# A minibinder against a nucleotidyltransferase, side chain by side chain

A leucine juts from a helix of our target, a bacterial nucleotidyltransferase family protein, and side chains from two helices of a 91-residue minibinder gather around it.

Target sequence: MKKDIDQILKTLQNLIPTLKEKYEISSIEVFRSYVNNLQKKNSDLDLLVTFKRTPGLLKYIKLENFLSDSLGIKVDLVMKNSIKPRFRESILSNTIPV

Starting binder: SRKAIAELISIFRDLLILLASDAAGEGVDKKELRRAVEKALSAARPLLASKPEEFDELADSLKKALEAKDTESKQEQNIVFYQTFKKYFPQ

Every structure here, and every verdict on whether binding rises, falls or holds, is computed rather than measured. Each mutant is built on and compared with the baseline, the best design so far.

That leucine is the target's Leu57. With Pro55, Tyr60, Ile61 and Met79 it forms a largely hydrophobic patch, flanked by polar Thr54 and acidic Glu64. The binder lays its fourth helix across this surface, with its first helix alongside.

## The hydrophobic patch and its borders

Glu76Val/Ile79Thr changes a binder glutamate that hydrogen-bonds to the target's Thr54 and an isoleucine nestled among its Pro55, Leu57, Tyr60 and Met79. When the pair is introduced, predicted binding declines sharply. Val76 reaches target Met79, while Thr79 keeps only Tyr60 and Met79. The lost bond, the thinner packing or both could be responsible.

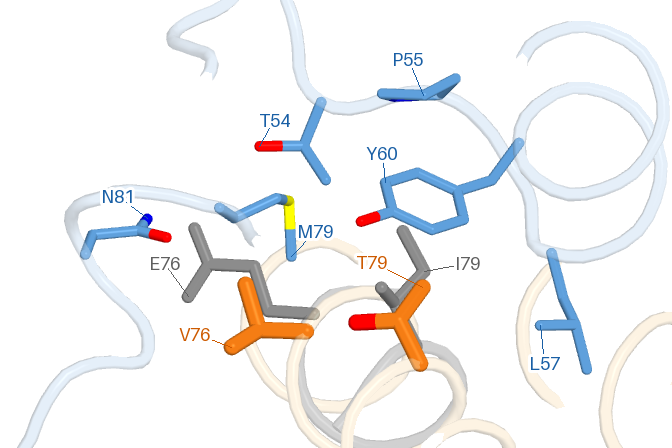
Glu76Val/Ile79Thr near target Thr54, Leu57, Tyr60 and Met79, with old side chains gray, new ones orange and target residues blue. Here and below, any dashes link polar atoms that lie close in one sampled model; a bond that most other predictions lack is treated as absent in the text.

Ala20Met/Glu72Leu replaces an alanine resting on target Leu58 and another glutamate bonded to Thr54. The result is a large loss of predicted affinity. No reliable binding arrangement emerges, so crowding by methionine and a missing hydrogen bond are only guesses.

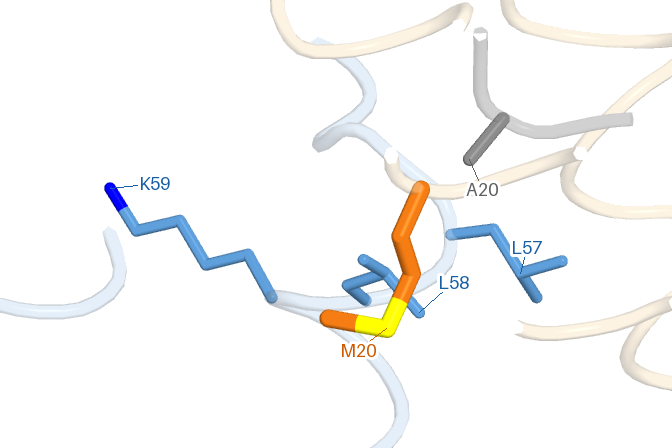
Ala20Met overlaid on the baseline pose, beside target Leu57, Leu58 and Lys59.

Ile79Leu swaps the isoleucine in the hydrophobic patch for its isomer. This mutant is predicted to be a much weaker binder than the baseline. Leucine touches the same target residues, but the binder's Gln75 loses Pro55 and its Glu76 loses the bond to Thr54. Moving a side-chain branch may be enough to shift how the helix sits.

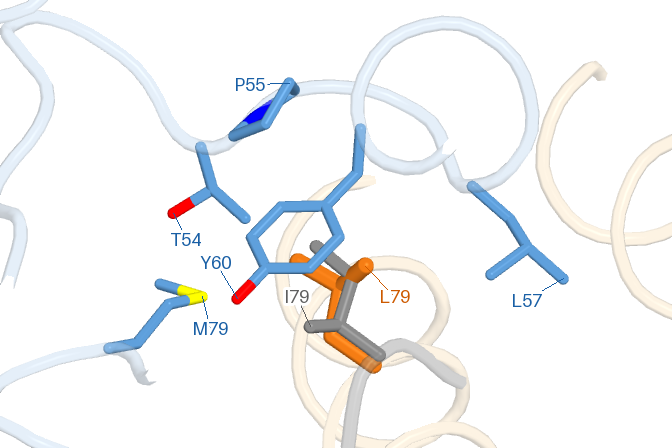
Ile79Leu among target Pro55, Leu57, Tyr60 and Met79.

Glu76Lys/Tyr82Gln reverses a charge beside target Thr54 and replaces a tyrosine that lies against Leu57, Tyr60 and Ile61 while hydrogen-bonding to Glu64. The modelled binding is far looser, and the binder cannot be placed with confidence. Losing the broad aromatic ring is a plausible cause, though the lysine may contribute.

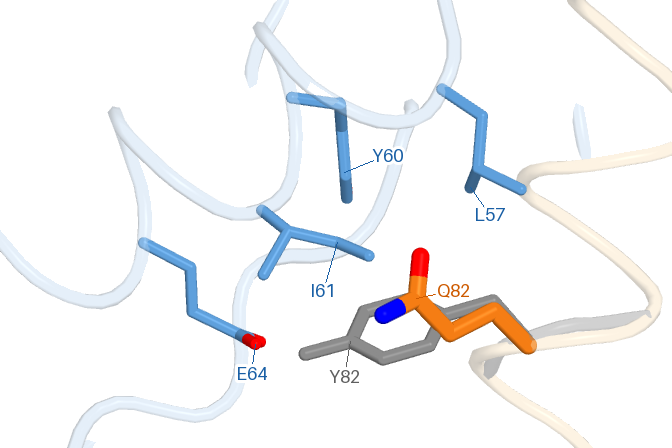
Tyr82Gln overlaid on the baseline pose, with target Leu57, Tyr60, Ile61 and Glu64.

Glu72Lys changes just one of the glutamates bonded to target Thr54. With it engineered in, the target is expected to find the binder a looser partner. Lysine only grazes Thr54, probably because it cannot accept a hydrogen bond as glutamate does.

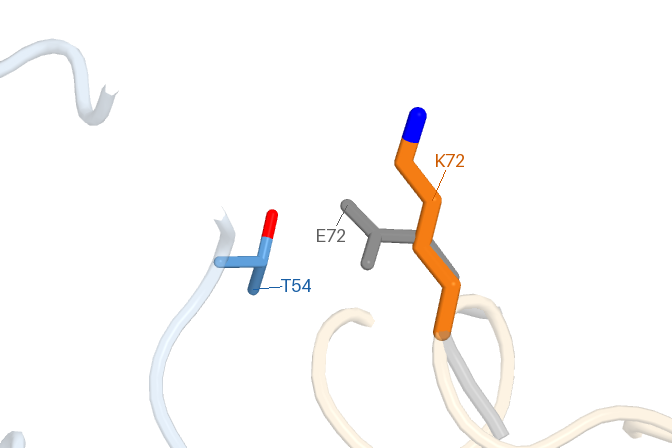
Glu72Lys beside target Thr54.

Ile79Asn/Tyr82His alters both binder residues that span target Leu57 and Tyr60. The mutant loses a great deal of predicted affinity. There is no dependable pose to inspect, but these more polar side chains presumably cover the patch poorly.

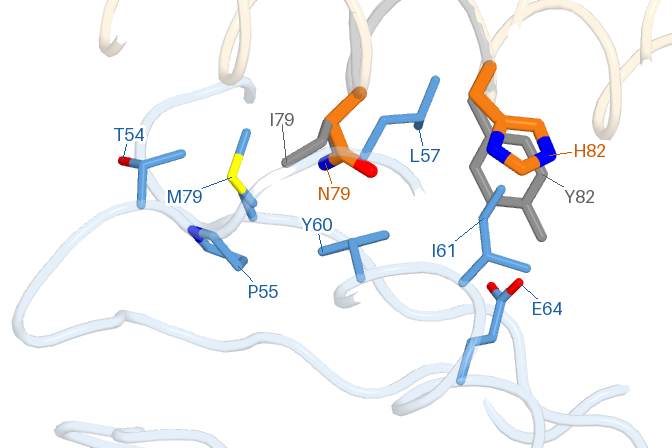
Ile79Asn/Tyr82His overlaid on the baseline pose, near target Leu57, Tyr60, Glu64 and Met79.

## The outer rim

Gln91Tyr changes the binder's terminal residue, which brushes target Lys74. When it is introduced, computed binding holds about steady. Tyrosine makes equally faint contact, apparently too far out to matter, and is not kept.

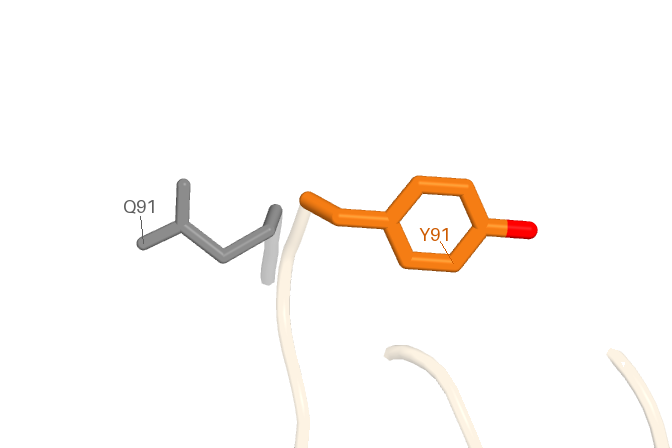
Gln91Tyr, with no target residue close enough to draw.

Glu57Gln/Val80Thr alters binder residues that just reach target Lys84 and Ser82, respectively. Predicted affinity falls. Gln57 has no lasting contact, and Thr80 still skims Ser82. A lost attraction to the lysine is possible, but such light contacts explain little.

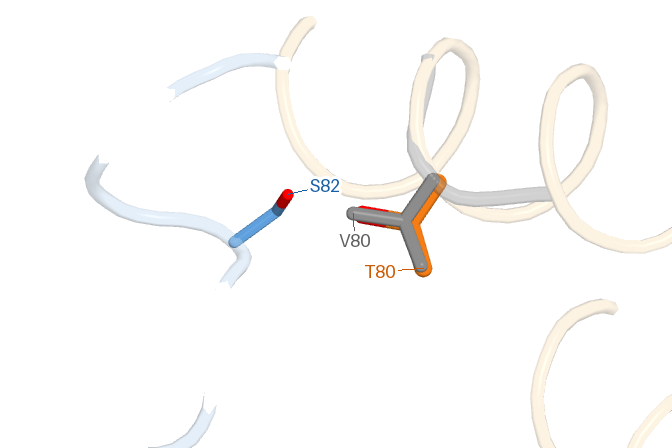
Val80Thr beside target Ser82.

## Between the target's Thr54 loop and Met79 strand

Gln75Asn shortens a binder side chain lying against target Pro55 and Gly56. This mutant is predicted to be a stronger binder, and it replaces the starting design as the baseline. Asn75 nestles against Thr54 and Pro55 and hydrogen-bonds to the Thr54 backbone. Removing a methylene seems to put the amide at a better distance from the loop.

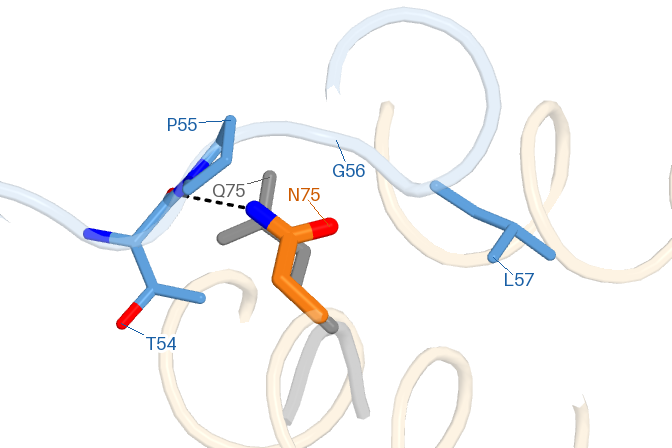
Gln75Asn with target Thr54, Pro55, Gly56 and Leu57.

Leu16Val/Glu76Tyr trims a leucine touching target Leu57 and replaces a glutamate that now simply leans on Thr54. Modelled binding is tighter, so both mutations join Asn75 in the baseline. Val16 still touches Leu57, while Tyr76 covers target Met79, Asn81 and Ser82 and bonds to the Asn81 backbone. The binder's Gln83 also moves its backbone hydrogen bond from target Leu77 to Met79. The ring's wider coverage is an appealing explanation, but neither mutation is tested alone.

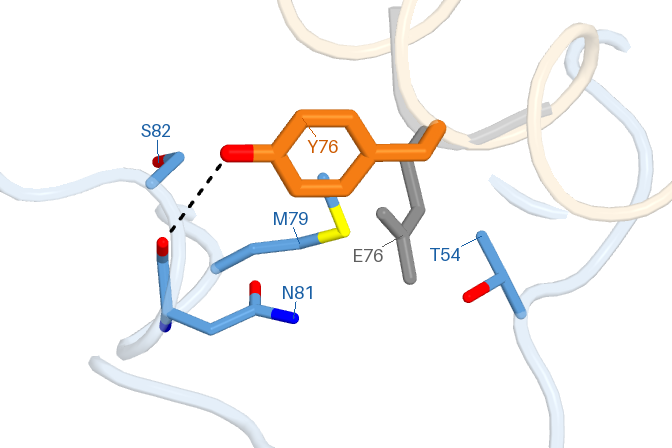
Glu76Tyr with target Thr54, Met79, Asn81 and Ser82.

Glu57Asp/Glu72Arg changes the glutamate near target Lys84 and the one now bonded to both the backbone and side chain of Thr54. The target is expected to find this an essentially unchanged partner, and the baseline stays. Asp57 forms a salt bridge with Lys84, but Arg72 merely brushes target Arg53, and the binder's Asn75 lets go of Thr54. A gain at one edge may offset a loss at the other.

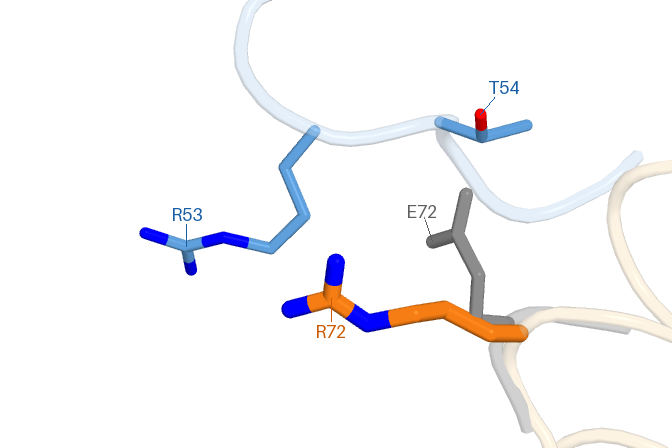
Glu72Arg near target Arg53 and Thr54.

Val80Ile/Gln83Arg enlarges a valine that skims target Met79 and Ser82, and replaces a glutamine bonded to Tyr60, Ser82 and the Met79 backbone. The mutant roughly keeps its predicted affinity and is not adopted. Ile80 remains marginal, while Arg83 forms a salt bridge with target Asp76 and bonds to the Leu77 backbone. The binder's Tyr76 loses its bond to Asn81. This looks like an even trade of polar contacts.

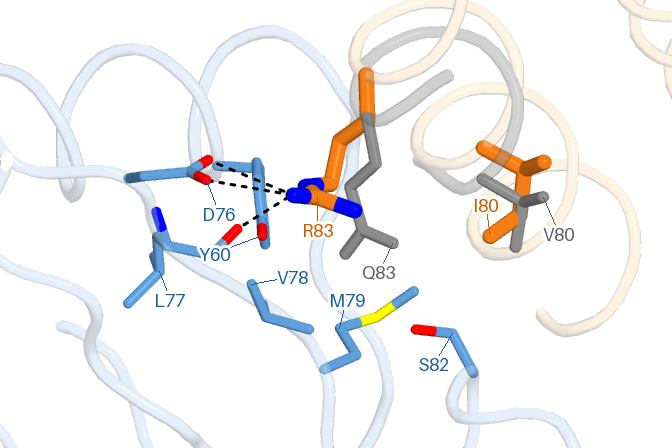
Val80Ile/Gln83Arg near target Tyr60, Asp76, Leu77, Met79 and Ser82.

## Along the binder's fourth helix

Asn78Phe puts an aromatic ring where asparagine rests against target Leu57. When it enters the baseline, predicted binding declines. Phenylalanine touches the same leucine and finds no new partner. The contacts do not explain the drop, although the ring may be too bulky here.

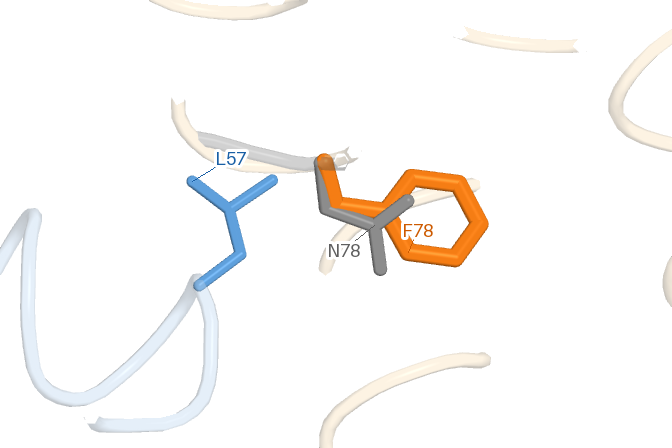
Asn78Phe beside target Leu57.

Ile79Lys replaces the isoleucine seated among target Pro55, Leu57, Tyr60 and Met79. The predicted affinity loss is large, with no trustworthy pose. Burying a charge in this hydrophobic patch would probably be costly.

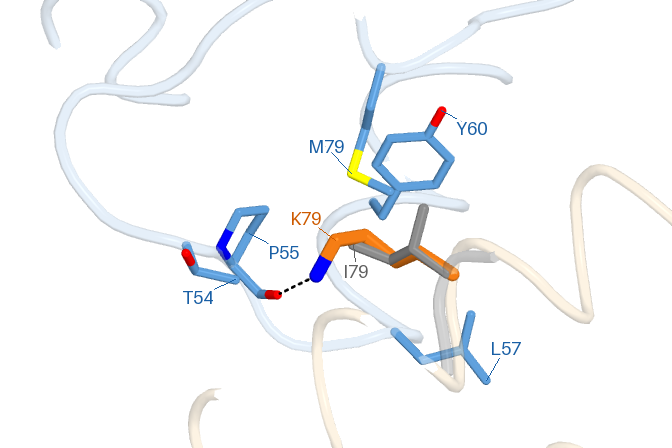
Ile79Lys near target Pro55, Leu57, Tyr60 and Met79.

Lys86Pro changes the lysine that forms a salt bridge with target Glu64. The mutant is computed to be a weaker binder than the baseline. Proline makes no sustained target contact, so the missing charge pair is a likely cause, perhaps compounded by distortion of the helix.

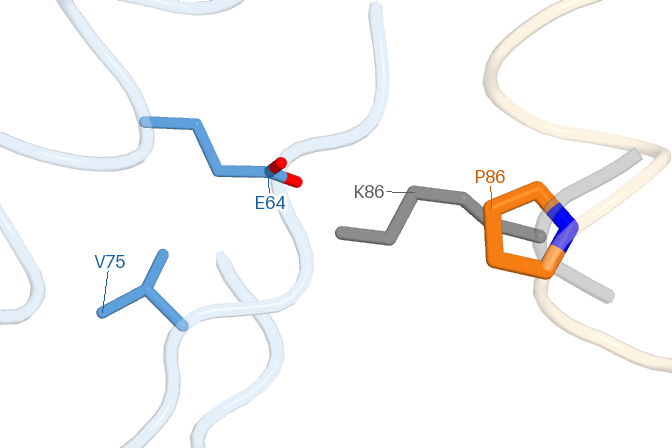
Lys86Pro near target Glu64 and Val75.

Ile79Pro puts proline in the isoleucine's place between target Leu57 and Met79. Modelled binding is far looser, and the binder's placement becomes uncertain. Proline has less reach and lacks the backbone hydrogen that helps hold a helix together, so both packing and shape may suffer.

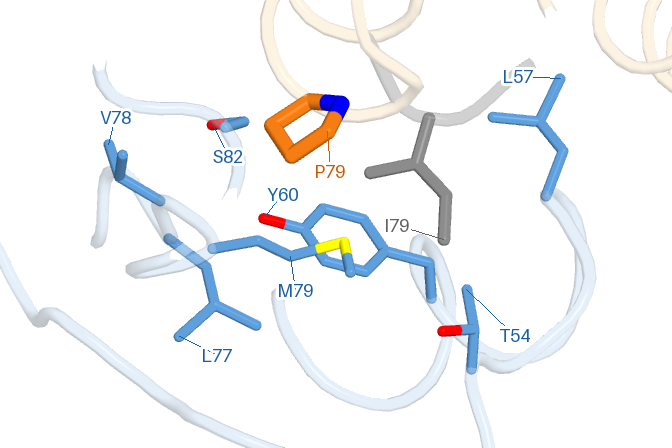
Ile79Pro near target Leu57, Tyr60, Val78 and Met79.

Tyr76Phe removes the hydroxyl from the tyrosine that covers target Met79, Asn81 and Ser82 and bonds to the Asn81 backbone. The target is expected to hold this partner about as tightly, and tyrosine stays. Phenylalanine keeps the packing without the bond, while the binder's Gln91 backbone gains a hydrogen bond to target Lys74. The ring appears to matter more than its hydroxyl.

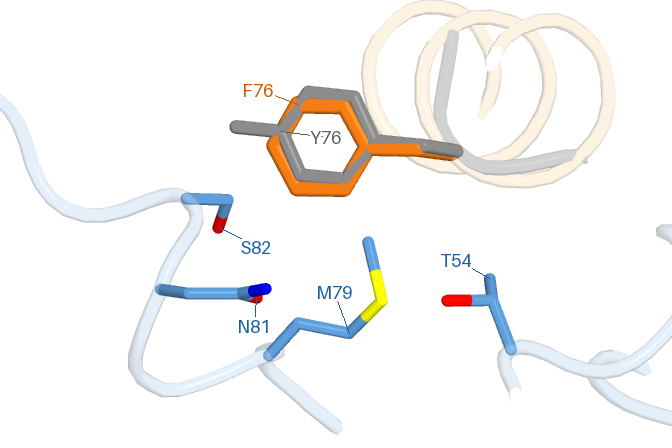
Tyr76Phe with target Met79, Asn81 and Ser82.

Glu72Ala/Tyr82Asp replaces the glutamate bonded to target Thr54 and the tyrosine spanning Leu57, Tyr60, Ile61 and Glu64. The mutant loses much of its predicted affinity. Ala72 has no stable contact, and the binder's Asn75 also loses Thr54. Asp82 still touches Leu57 and Ile61, but gives up Tyr60 and brings a negative charge close to Glu64. Repulsion and the lost hold on the loop could both contribute.

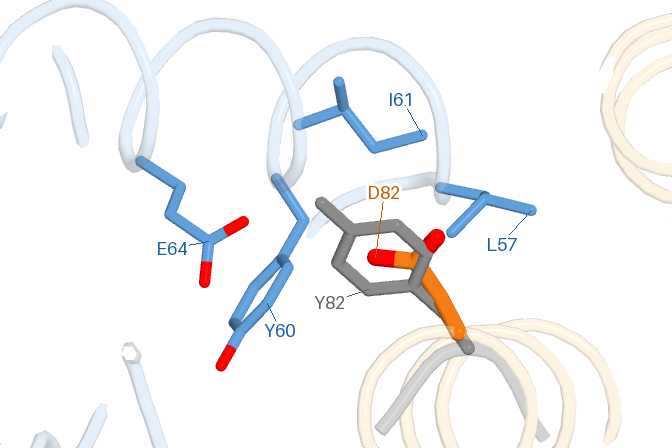
Tyr82Asp with target Leu57, Tyr60, Ile61 and Glu64.

## The whole interface

The best design carries Leu16Val/Gln75Asn/Glu76Tyr. It is predicted to bind far better than the starting binder, with a confidently modelled interface.

Final binder: SRKAIAELISIFRDLVILLASDAAGEGVDKKELRRAVEKALSAARPLLASKPEEFDELADSLKKALEAKDTESKNYQNIVFYQTFKKYFPQ

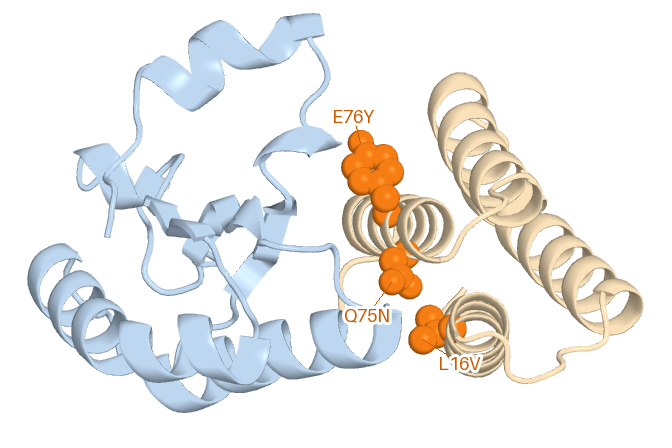
The final complex, with the target pale blue, the binder pale orange and the Leu16Val/Gln75Asn/Glu76Tyr side chains as orange spheres.

The predictions favor a closely fitted hydrophobic center over the target's Leu57 and Tyr60. Binder position 79 prefers isoleucine, with even leucine faring badly. Tyrosine at 82 also appears important, though it is only ever replaced alongside another mutation. An aromatic ring at 76, either tyrosine or phenylalanine, suits the surface around target Met79, while the binder's Val16 and Ala20 rest on Leu57 and Leu58.

Around that center, the predictions favor binder Glu72 and Asn75 for hydrogen bonds to the Thr54 loop, and Lys86 opposite target Glu64. Binder position 83 seems to accept more than one polar arrangement, and 91 tolerates tyrosine. They argue against lysine at 72 or 79, phenylalanine at 78, proline at 79 or 86, and probably any acidic side chain facing the target's Glu64.